Researcher: The target is the molybdenum-pterin-binding protein MopA from Marinomonas: MSTSARNQFNAIIRTLNDGAVNSEVILDIGAEQSLVAIITQASRKSHDLKVGQTCTALIKASSVILSSDTKITTSARNKLVGTISTIETGAVNSDITLDIGGGLRVSAVVTNASTQALGLAVGNSACALFKAPSVILMVS

The starting design is a 77-residue minibinder: GYEVLYRDDDRLELRAEFNGKYYYIYQKDGAFILIAPDGKTITIILGLPEDATDDKVSFDQLEDNLEEILEYVDENN

Structure prediction before any mutation:
């Protein structure tokens, strides 16, 4: 079993915003939390994505950036605030899981040097950041 | 790993092996279609980079995420 190398959320498409070449997808993942994905307009139209449709949002843990400053603002469209619930330290990297409320969790794989530099510890507040293109939609 | 069954500028077809099972993945209409061992299909829609100037999907993006995708499918089927 992979240890936490990926994040998966059951999602409902709440909003579809079509641009010239892309489509912004706002996903409701429960607990009043949402995610943003950016996909090609061709894929949205050809696979007939609709508001109200269910899908799974998948984000690899190494694509998640952690900040100990929960009020940080960045160009990353996705920000999930929570409390560090586990840290599993490997040889070079640590797998860090945040509890973001409502039974939802998000995991990041970060270097051990970064964990130490940021003072990340179980029980501390943190936020997970990831860019909209990092979100993969799995539709059955 | 995986074996490329067909590739040109616009198409990719591959067979991947994960936990002793085979998965077939092919490109269709700006996305990838995964055929699981039980015959069920899953549409995989990869993200478009914010600085992209066209609407083509990247084989590198599929490859970079393939282990995570297969792991998800194996665990949830």
């Amino acid at each position: 079993m992979s240890t936490s190398a990926r994040n998966q959320f059951n999602a409902i498409i709440r909003t579809l915003n079509d641009g010239a070449v892309n489509s912004e997808v706002i996903l409701d993942i429960g607990a009043e939390q949402s995610l943003v994905a950016i996909i090609t307009q061709a894929s949205r139209k050809s696979h007939d994505l609709k508001v109200g449709q269910t899908c799974t949002a998948l984000i690899k843990a190494s694509s998640v950036i952690l900040s100990s400053d929960t009020k940080i603002t960045t160009s990353a469209r996705n920000k999930l605030v929570g409390t560090i619930s586990t840290i599993e330290t490997g040889a070079v990297n640590s797998d860090i899981t945040l509890d973001i409320g409502g039974g939802l969790r998000v995991s990041a794989v970060v270097t051990n040097a970064s964990t130490q530099a940021l003072g990340l510890a179980v029980g501390n507040s943190a936020c997970a950041l990831f860019k909209a293109p990092s979100v993969i939609l799995m539709v059955s | 790993g995986y074996e490329v069954l067909y590739r040109d500028d616009d198409r990719l077809e591959l067979r991947a092996e994960f936990n002793g099972k085979y998965y077939y993945i092919y490109q269709k209409d700006g996305a990838f279609i995964l055929i699981a061992p039980d015959g069920k299909t899953i549409t995989i829609i990869l993200g478009l980079p914010e600085d992209a100037t066209d609407d083509k999907v990247s084989f590198d993006q599929l490859e970079d995420n393939l282990e995570e995708i297969l792991e998800y499918v194996d665990e949830n089927n």

What does the site look like?

Modeller: A binder strand pairs with the backbone of target Leu137 and Val139, and the following loop runs along target Ile38 to Thr40. The binder's helix lies against target Arg6, Lys60, Ile136 and Met138. Every structure and change in binding discussed here is computed, not measured.

Researcher: Binder loop residue Leu48 rests against target Asn22, Ile38, Ile39 and Thr40. Is leucine 48 to glutamine expected to enhance or reduce affinity?

Modeller: It is expected to enhance it, and this variant becomes the incumbent, the design that further mutations build on. Gln48 keeps the backbone bond to target Ile38 and adds a hydrogen bond to target Asn22. An amide probably suits this partly polar patch.

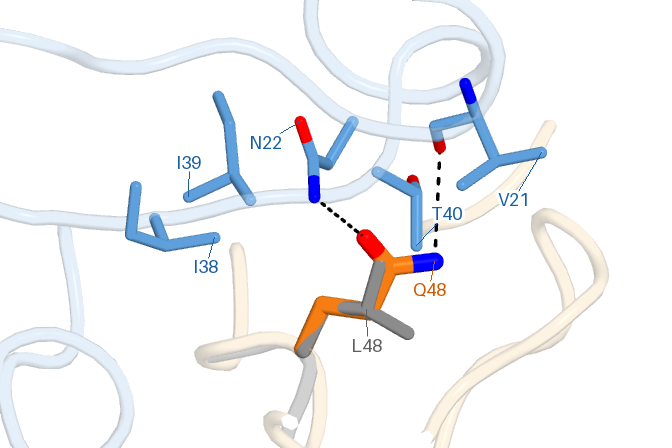
Leucine 48 to glutamine beside target Asn22, Ile38 and Thr40, with the old side chain gray, the new orange and target residues blue. Each close-up shows one of several predicted models, with close polar atoms joined by dashes; the discussion ignores those that don't recur across predictions.

Researcher: Binder loop residue Thr53 only grazes target Val21. Is the binder improved by threonine 53 to glutamate?

Modeller: It appears not; predicted binding is about the same, and the incumbent stays. Glu53 finds no lasting partner, and there was probably little to lose.

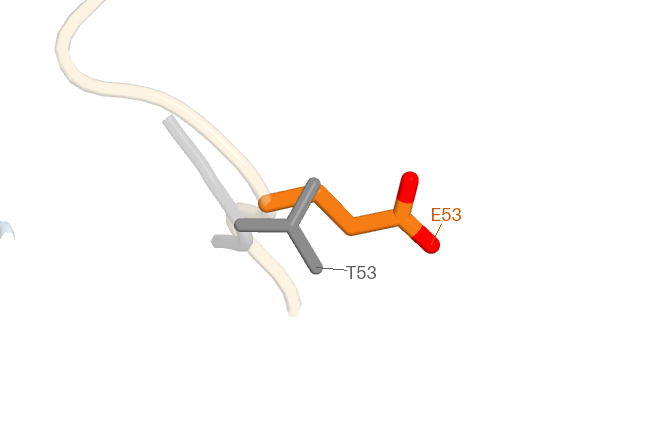
Threonine 53 to glutamate, with no target residue close enough to draw.

Researcher: In the binder's strands, Lys28 makes a backbone hydrogen bond with target His47 and Ile44 touches target Met138, which helix residue Val73 also brushes. Do lysine 28 to glutamine, isoleucine 44 to valine and valine 73 to methionine leave affinity intact?

Modeller: Yes, predicted affinity is intact, and the incumbent stays. Each replacement keeps its predecessor's contact, which may explain the tolerance.

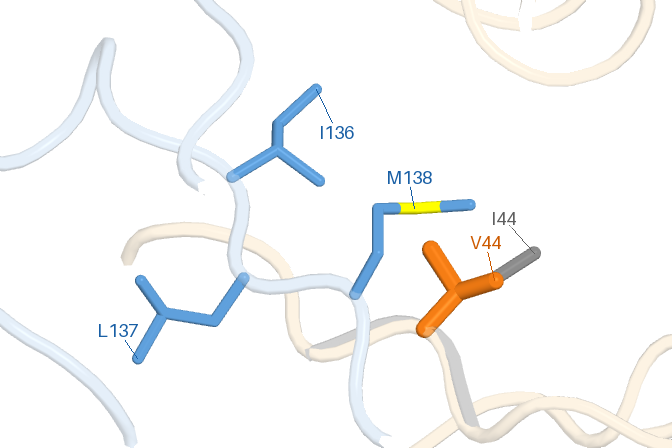
Isoleucine 44 to valine beside target Ile136, Leu137 and Met138.

Researcher: Binder strand residue Ile45 sits against target Ile39, Ser43 and Leu49, and loop residue Asp55 against target Ala42. Should isoleucine 45 to phenylalanine with aspartate 55 to glycine raise or lower affinity?

Modeller: They are expected to raise it, and both are kept. Phe45 holds the old contacts and also packs against target His47, Leu137 and Val139, while Gly55 hardly meets the target. The ring plausibly fills this largely hydrophobic pocket better, though neither mutation is tested alone.

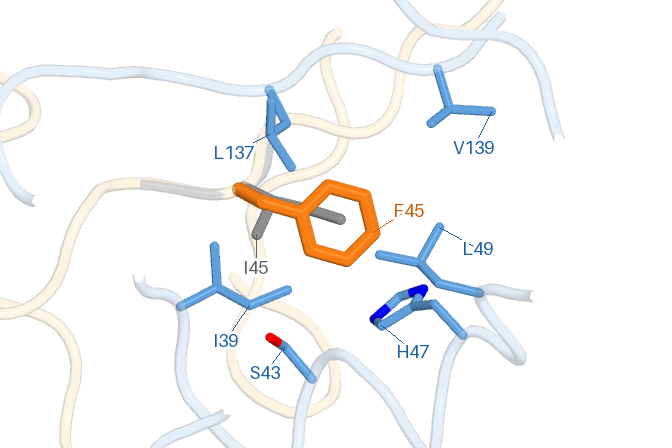
Isoleucine 45 to phenylalanine among target Ile39, His47, Leu49, Leu137 and Val139.

Researcher: Binder strand residue Arg15 has no stable target contact, while loop residues Thr53 and Val57 skim target Val21 and Thr40, respectively. Is the binder improved by arginine 15 to tyrosine, threonine 53 to glutamate and valine 57 to leucine?

Modeller: It appears so in the prediction, and all three join the incumbent. Leu57 settles onto target Thr40, and binder Leu46 gains a backbone bond there. Tyr15 and Glu53 stay off the target, so leucine's longer reach is a plausible but unisolated cause.

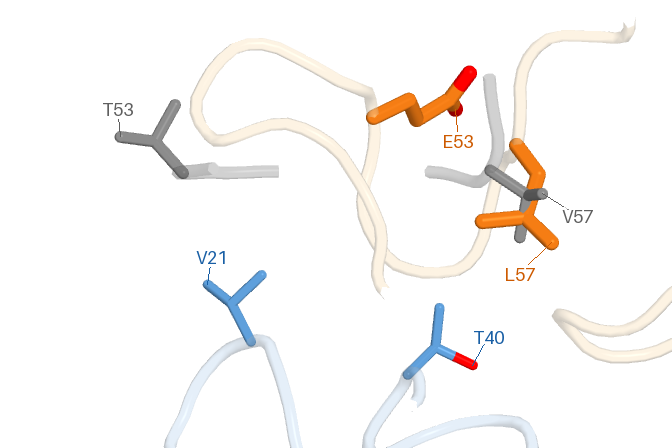
Valine 57 to leucine and threonine 53 to glutamate, with target Val21 and Thr40.

Researcher: In the binder loop, Gly47 pairs with the backbone of target Ile38, and Gln48 contacts target Val21, Asn22 and Thr40. Does affinity survive glycine 47 to serine with glutamine 48 to asparagine?

Modeller: No, predicted affinity drops sharply. Ser47 touches target Ile38 without the backbone bond, and Asn48 loses its hold. The loop may need glycine's flexibility, glutamine's length, or both.

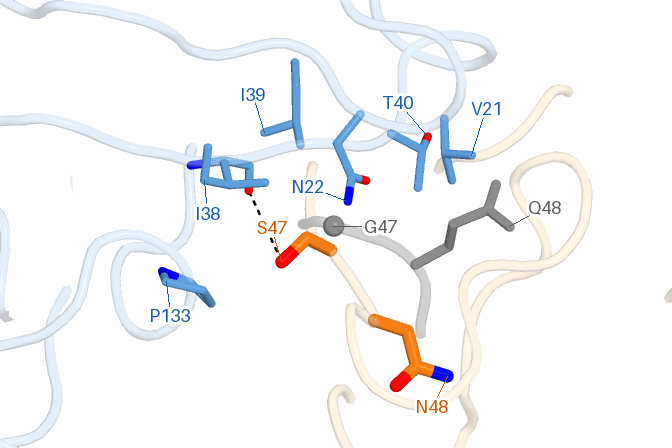
Glycine 47 to serine and glutamine 48 to asparagine, near target Val21, Asn22, Ile38 and Thr40.

Researcher: Binder helix residue Asn65 leans on target Ile136; binder Asp38 and Phe59 lie outside the interface. Are aspartate 38 to asparagine, phenylalanine 59 to leucine and asparagine 65 to histidine expected to enhance or reduce affinity?

Modeller: They are expected to reduce it. His65 still meets target Ile136, but binder Gly30, Leu46 and Gly47 lose backbone bonds to the target. This variant cannot show which mutation is responsible.

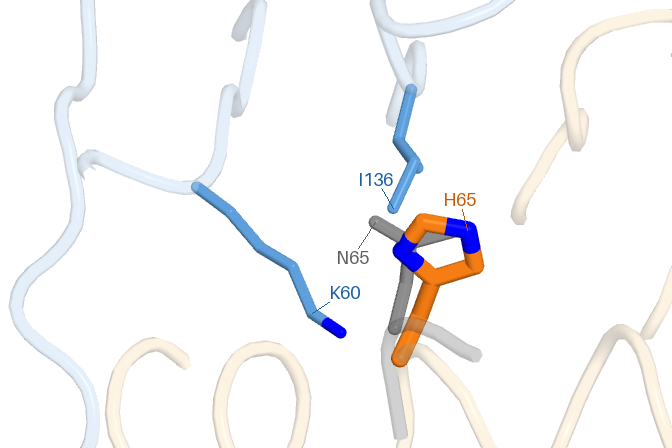
Asparagine 65 to histidine beside target Lys60 and Ile136.

Researcher: Binder helix residue Glu67 touches target Ser4, while strand residues Val4 and Gln27 have no regular target partner. Do valine 4 to isoleucine, glutamine 27 to glutamate and glutamate 67 to phenylalanine improve the binder?

Modeller: It appears not; modelled binding worsens. Phe67 leaves target Ser4, and backbone bonds to target Thr40 disappear. A ring may suit that polar spot poorly, though the other mutations could contribute.

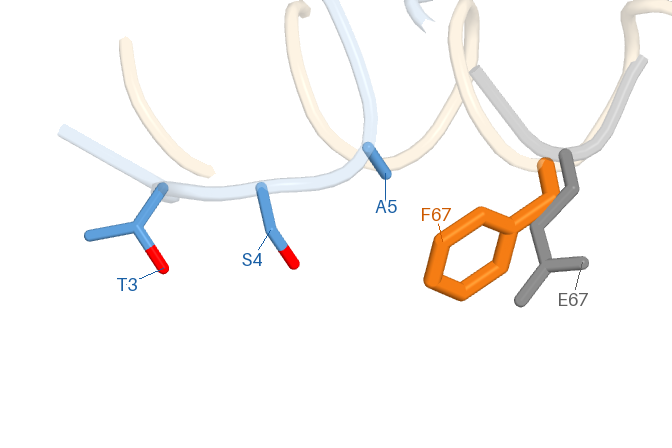
Glutamate 67 to phenylalanine near target Thr3, Ser4 and Ala5.

Researcher: Binder Lys28 and Thr43 contact target His47, and the backbones of binder Thr43 and Leu46 pair with target Val139 and Thr40, respectively. Do lysine 28 to arginine, threonine 43 to alanine and leucine 46 to phenylalanine leave affinity intact?

Modeller: No, computed affinity falls steeply. Arg28 keeps its bond, but Ala43 loses its pairing, and Phe46 takes up the contacts that Phe45 makes in the incumbent. That suggests the binder strand slips out of register.

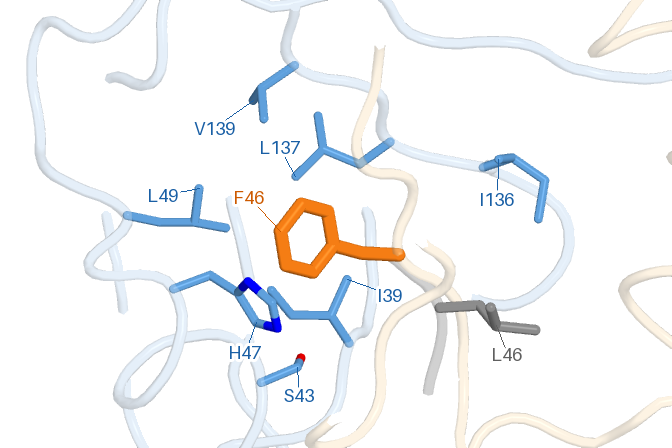
Leucine 46 to phenylalanine among target Ile39, His47, Leu49, Leu137 and Val139.

Researcher: In the binder's loops, Gly30 bonds to target Thr40, Gln48 contacts target Val21, Asn22 and Thr40, and Ala52 sits clear. Should glycine 30 to aspartate, glutamine 48 to lysine and alanine 52 to serine strengthen or weaken binding?

Modeller: They are expected to weaken it. Lys48 preserves glutamine's contacts, and Asp30 meets target Thr40, Ala42 and Ser43, but binder Leu57 comes off Thr40. The aspartate may compete for that space, though its effect is not isolated.

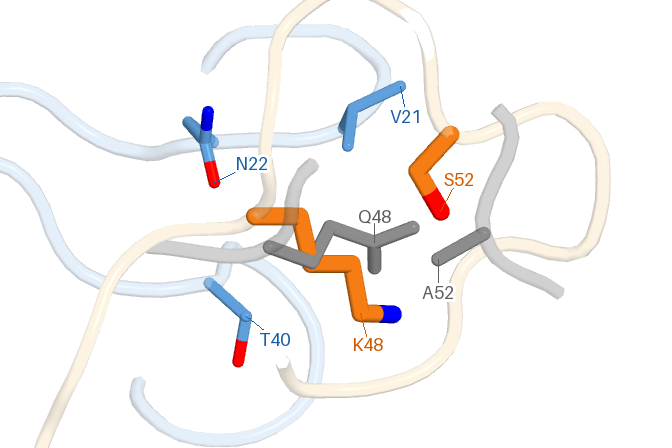
Glutamine 48 to lysine and alanine 52 to serine, with target Val21, Asn22 and Thr40.

Researcher: On the binder helix, Asn65 touches target Ile136 and Glu67 target Ser4. Is the binder improved by asparagine 65 to histidine with glutamate 67 to phenylalanine?

Modeller: It appears not; predicted binding worsens. His65 adds contact with target Lys60, Phe67 only brushes target Ser4, and backbone bonds to target Ile38 and Thr40 are lost. The bulkier helix face may shift the binder.

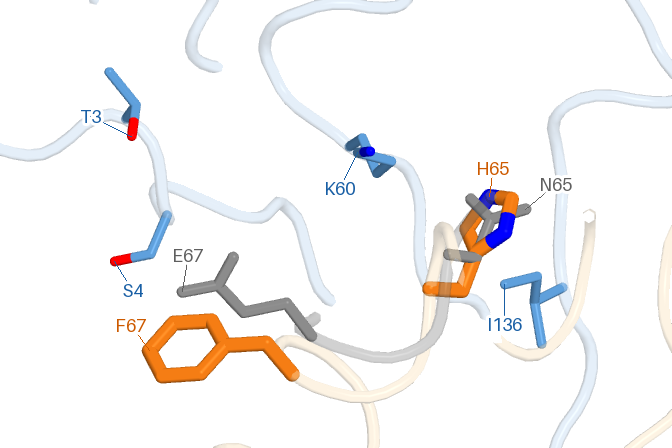
Asparagine 65 to histidine and glutamate 67 to phenylalanine, near target Ser4, Lys60 and Ile136.

Researcher: Binder strand residue Ile44 now just skims target Ile136, Leu137 and Met138. Does isoleucine 44 to methionine preserve affinity?

Modeller: No, predicted affinity drops. Met44 presses against target Met138, while binder Leu57 loses target Thr40. Since valine is tolerated in an earlier combination, this position may prefer beta-branched side chains, which favor strands.

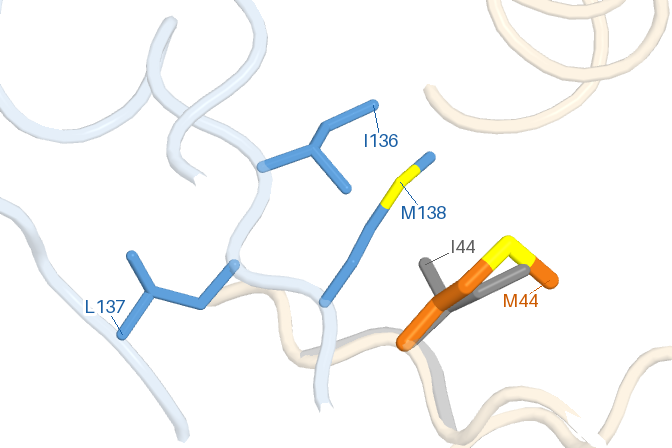
Isoleucine 44 to methionine beside target Ile136, Leu137 and Met138.

Researcher: Back at binder Asn65, against target Ile136, is asparagine 65 to histidine alone expected to enhance or reduce affinity?

Modeller: It is expected to reduce it greatly. His65 touches target Lys60 as well as Ile136, so the contacts do not explain the loss. It does make histidine a suspect in the earlier combinations.

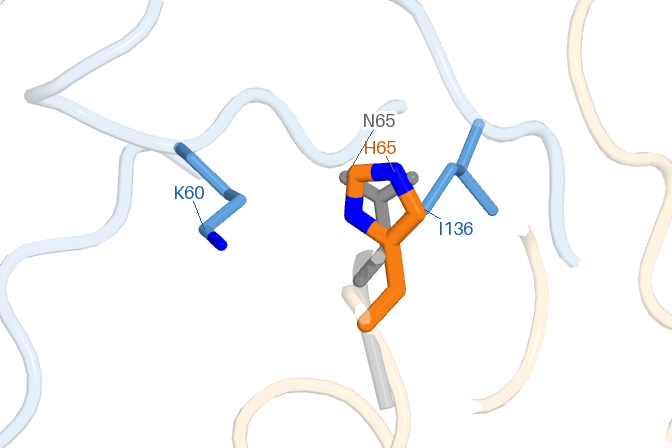
Asparagine 65 to histidine with target Lys60 and Ile136.

Researcher: Binder Ala52 is off the interface, unlike Asn65 on target Ile136. Does pairing alanine 52 to serine with asparagine 65 to histidine improve the binder?

Modeller: It appears not; modelled binding is far worse than the incumbent's. His65 again meets target Lys60 and Ile136, and Ser52, without a target partner, offers no apparent rescue.

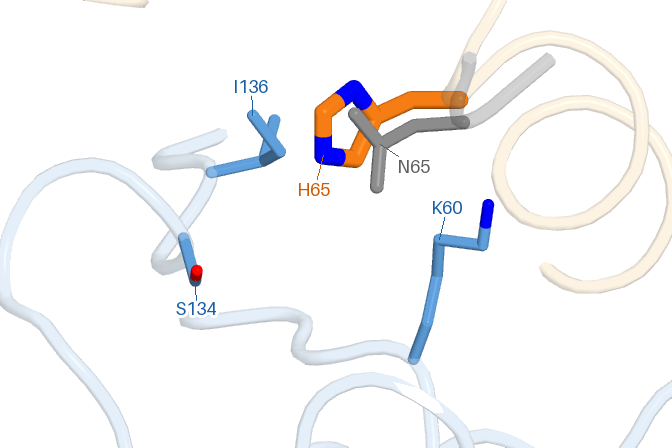
Asparagine 65 to histidine near target Lys60, Ser134 and Ile136.

Researcher: Binder Phe45 fills the pocket. On the helix, Glu71 bonds to target Ser4 and forms a salt bridge with target Arg6, while Tyr72 contacts target Gln8, Thr56 and Met138. Do phenylalanine 45 to methionine, glutamate 71 to lysine and tyrosine 72 to arginine leave affinity intact?

Modeller: No, predicted affinity drops a long way. Met45 loses packing against target Leu137, and Lys71 puts positive charge beside target Arg6, although Arg72 adds hydrogen bonds. Repulsion and poorer pocket filling could both contribute.

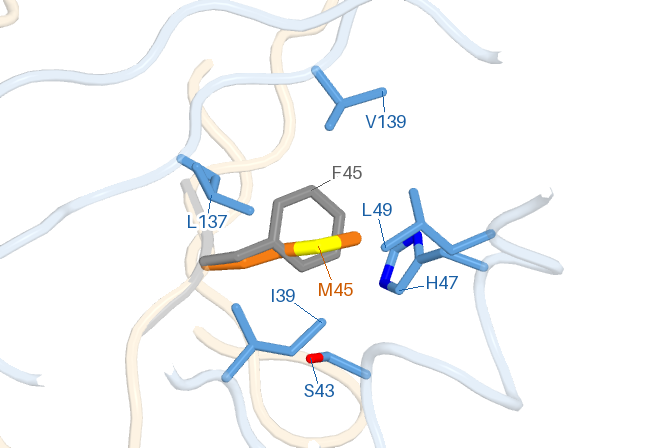
Phenylalanine 45 to methionine among target Ile39, His47, Leu49, Leu137 and Val139.

Researcher: Binder strand residue Ile35 makes no lasting target contact. Should isoleucine 35 to glutamate raise or lower affinity?

Modeller: It is expected to lower it. Glu35 also stays off the target, yet binder Leu46 and Gly47 lose their backbone pairing. A charge here may disturb the fold supporting that loop.

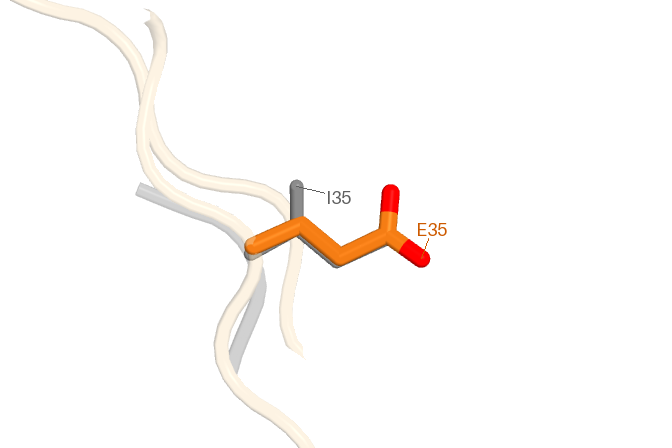
Isoleucine 35 to glutamate, with no target residue near enough to show.

Researcher: Binder Leu57 rests on target Thr40, Glu71 on target Ser4 and Arg6, and Tyr72 on target Gln8, Thr56 and Met138. Is the binder improved by leucine 57 to asparagine, glutamate 71 to aspartate and tyrosine 72 to histidine?

Modeller: It appears not; computed binding worsens. Asn57 loses contact, Asp71 keeps the salt bridge but releases target Ser4, and His72 bonds to target Gln8 instead of Thr56. Lost loop packing and shorter reach from the helix may share the blame.

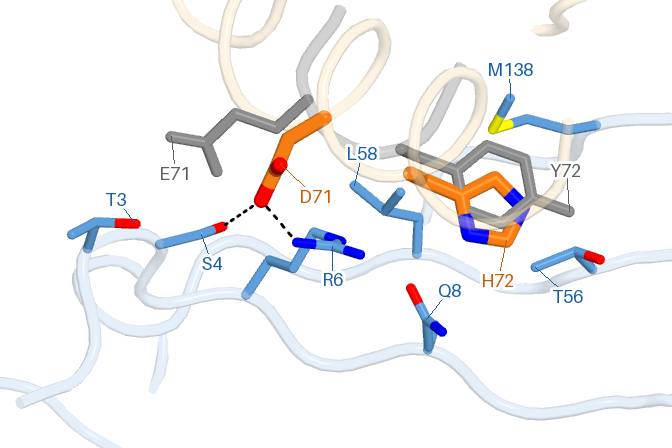
Tyrosine 72 to histidine and glutamate 71 to aspartate, near target Ser4, Arg6, Gln8, Thr56 and Met138.

Researcher: Which design comes out best?

Modeller: The incumbent carrying arginine 15 to tyrosine, isoleucine 45 to phenylalanine, leucine 48 to glutamine, threonine 53 to glutamate, aspartate 55 to glycine and valine 57 to leucine. It is predicted to bind far better than the start, with a confidently modelled interface. Its sequence is: GYEVLYRDDDRLELYAEFNGKYYYIYQKDGAFILIAPDGKTITIFLGQPEDAEDGKLSFDQLEDNLEEILEYVDENN

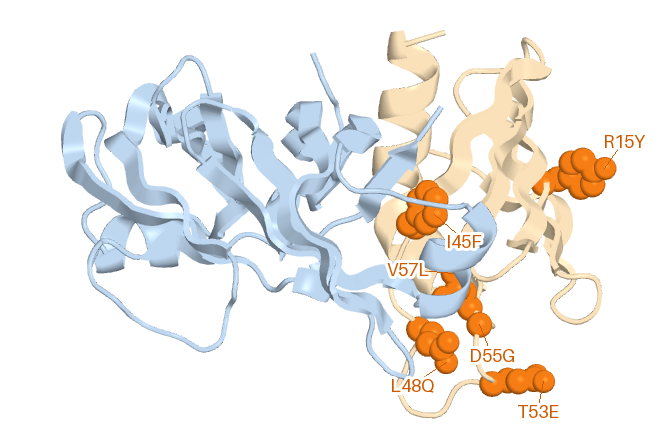
The final complex, with the target pale blue, the binder pale orange and side chains that differ from the start as orange spheres.

Researcher: What does this target want from a binder?

Modeller: The predictions favor a strand paired with target Leu137 and Val139, with a large hydrophobic side chain such as Phe45 in the pocket by target Ile39 and Leu49. In the binder loop, they favor flexible Gly47, a long polar Gln48 near target Asn22, and Leu57 against target Thr40. Among the mutations kept, only Gln48 shows its benefit alone.

On the binder helix, they favor Asn65 against target Ile136, acidic residues at 71 and 75 facing target Arg6, and Tyr72 reaching target Thr56 and Met138. They disfavor histidine at binder position 65, methionine at 44 and glutamate at 35, even though that last position lies off the interface. Less certainly, because the evidence comes from combined mutations, they also disfavor positive charge beside target Arg6 and changes that upset backbone pairing along the strand and loop.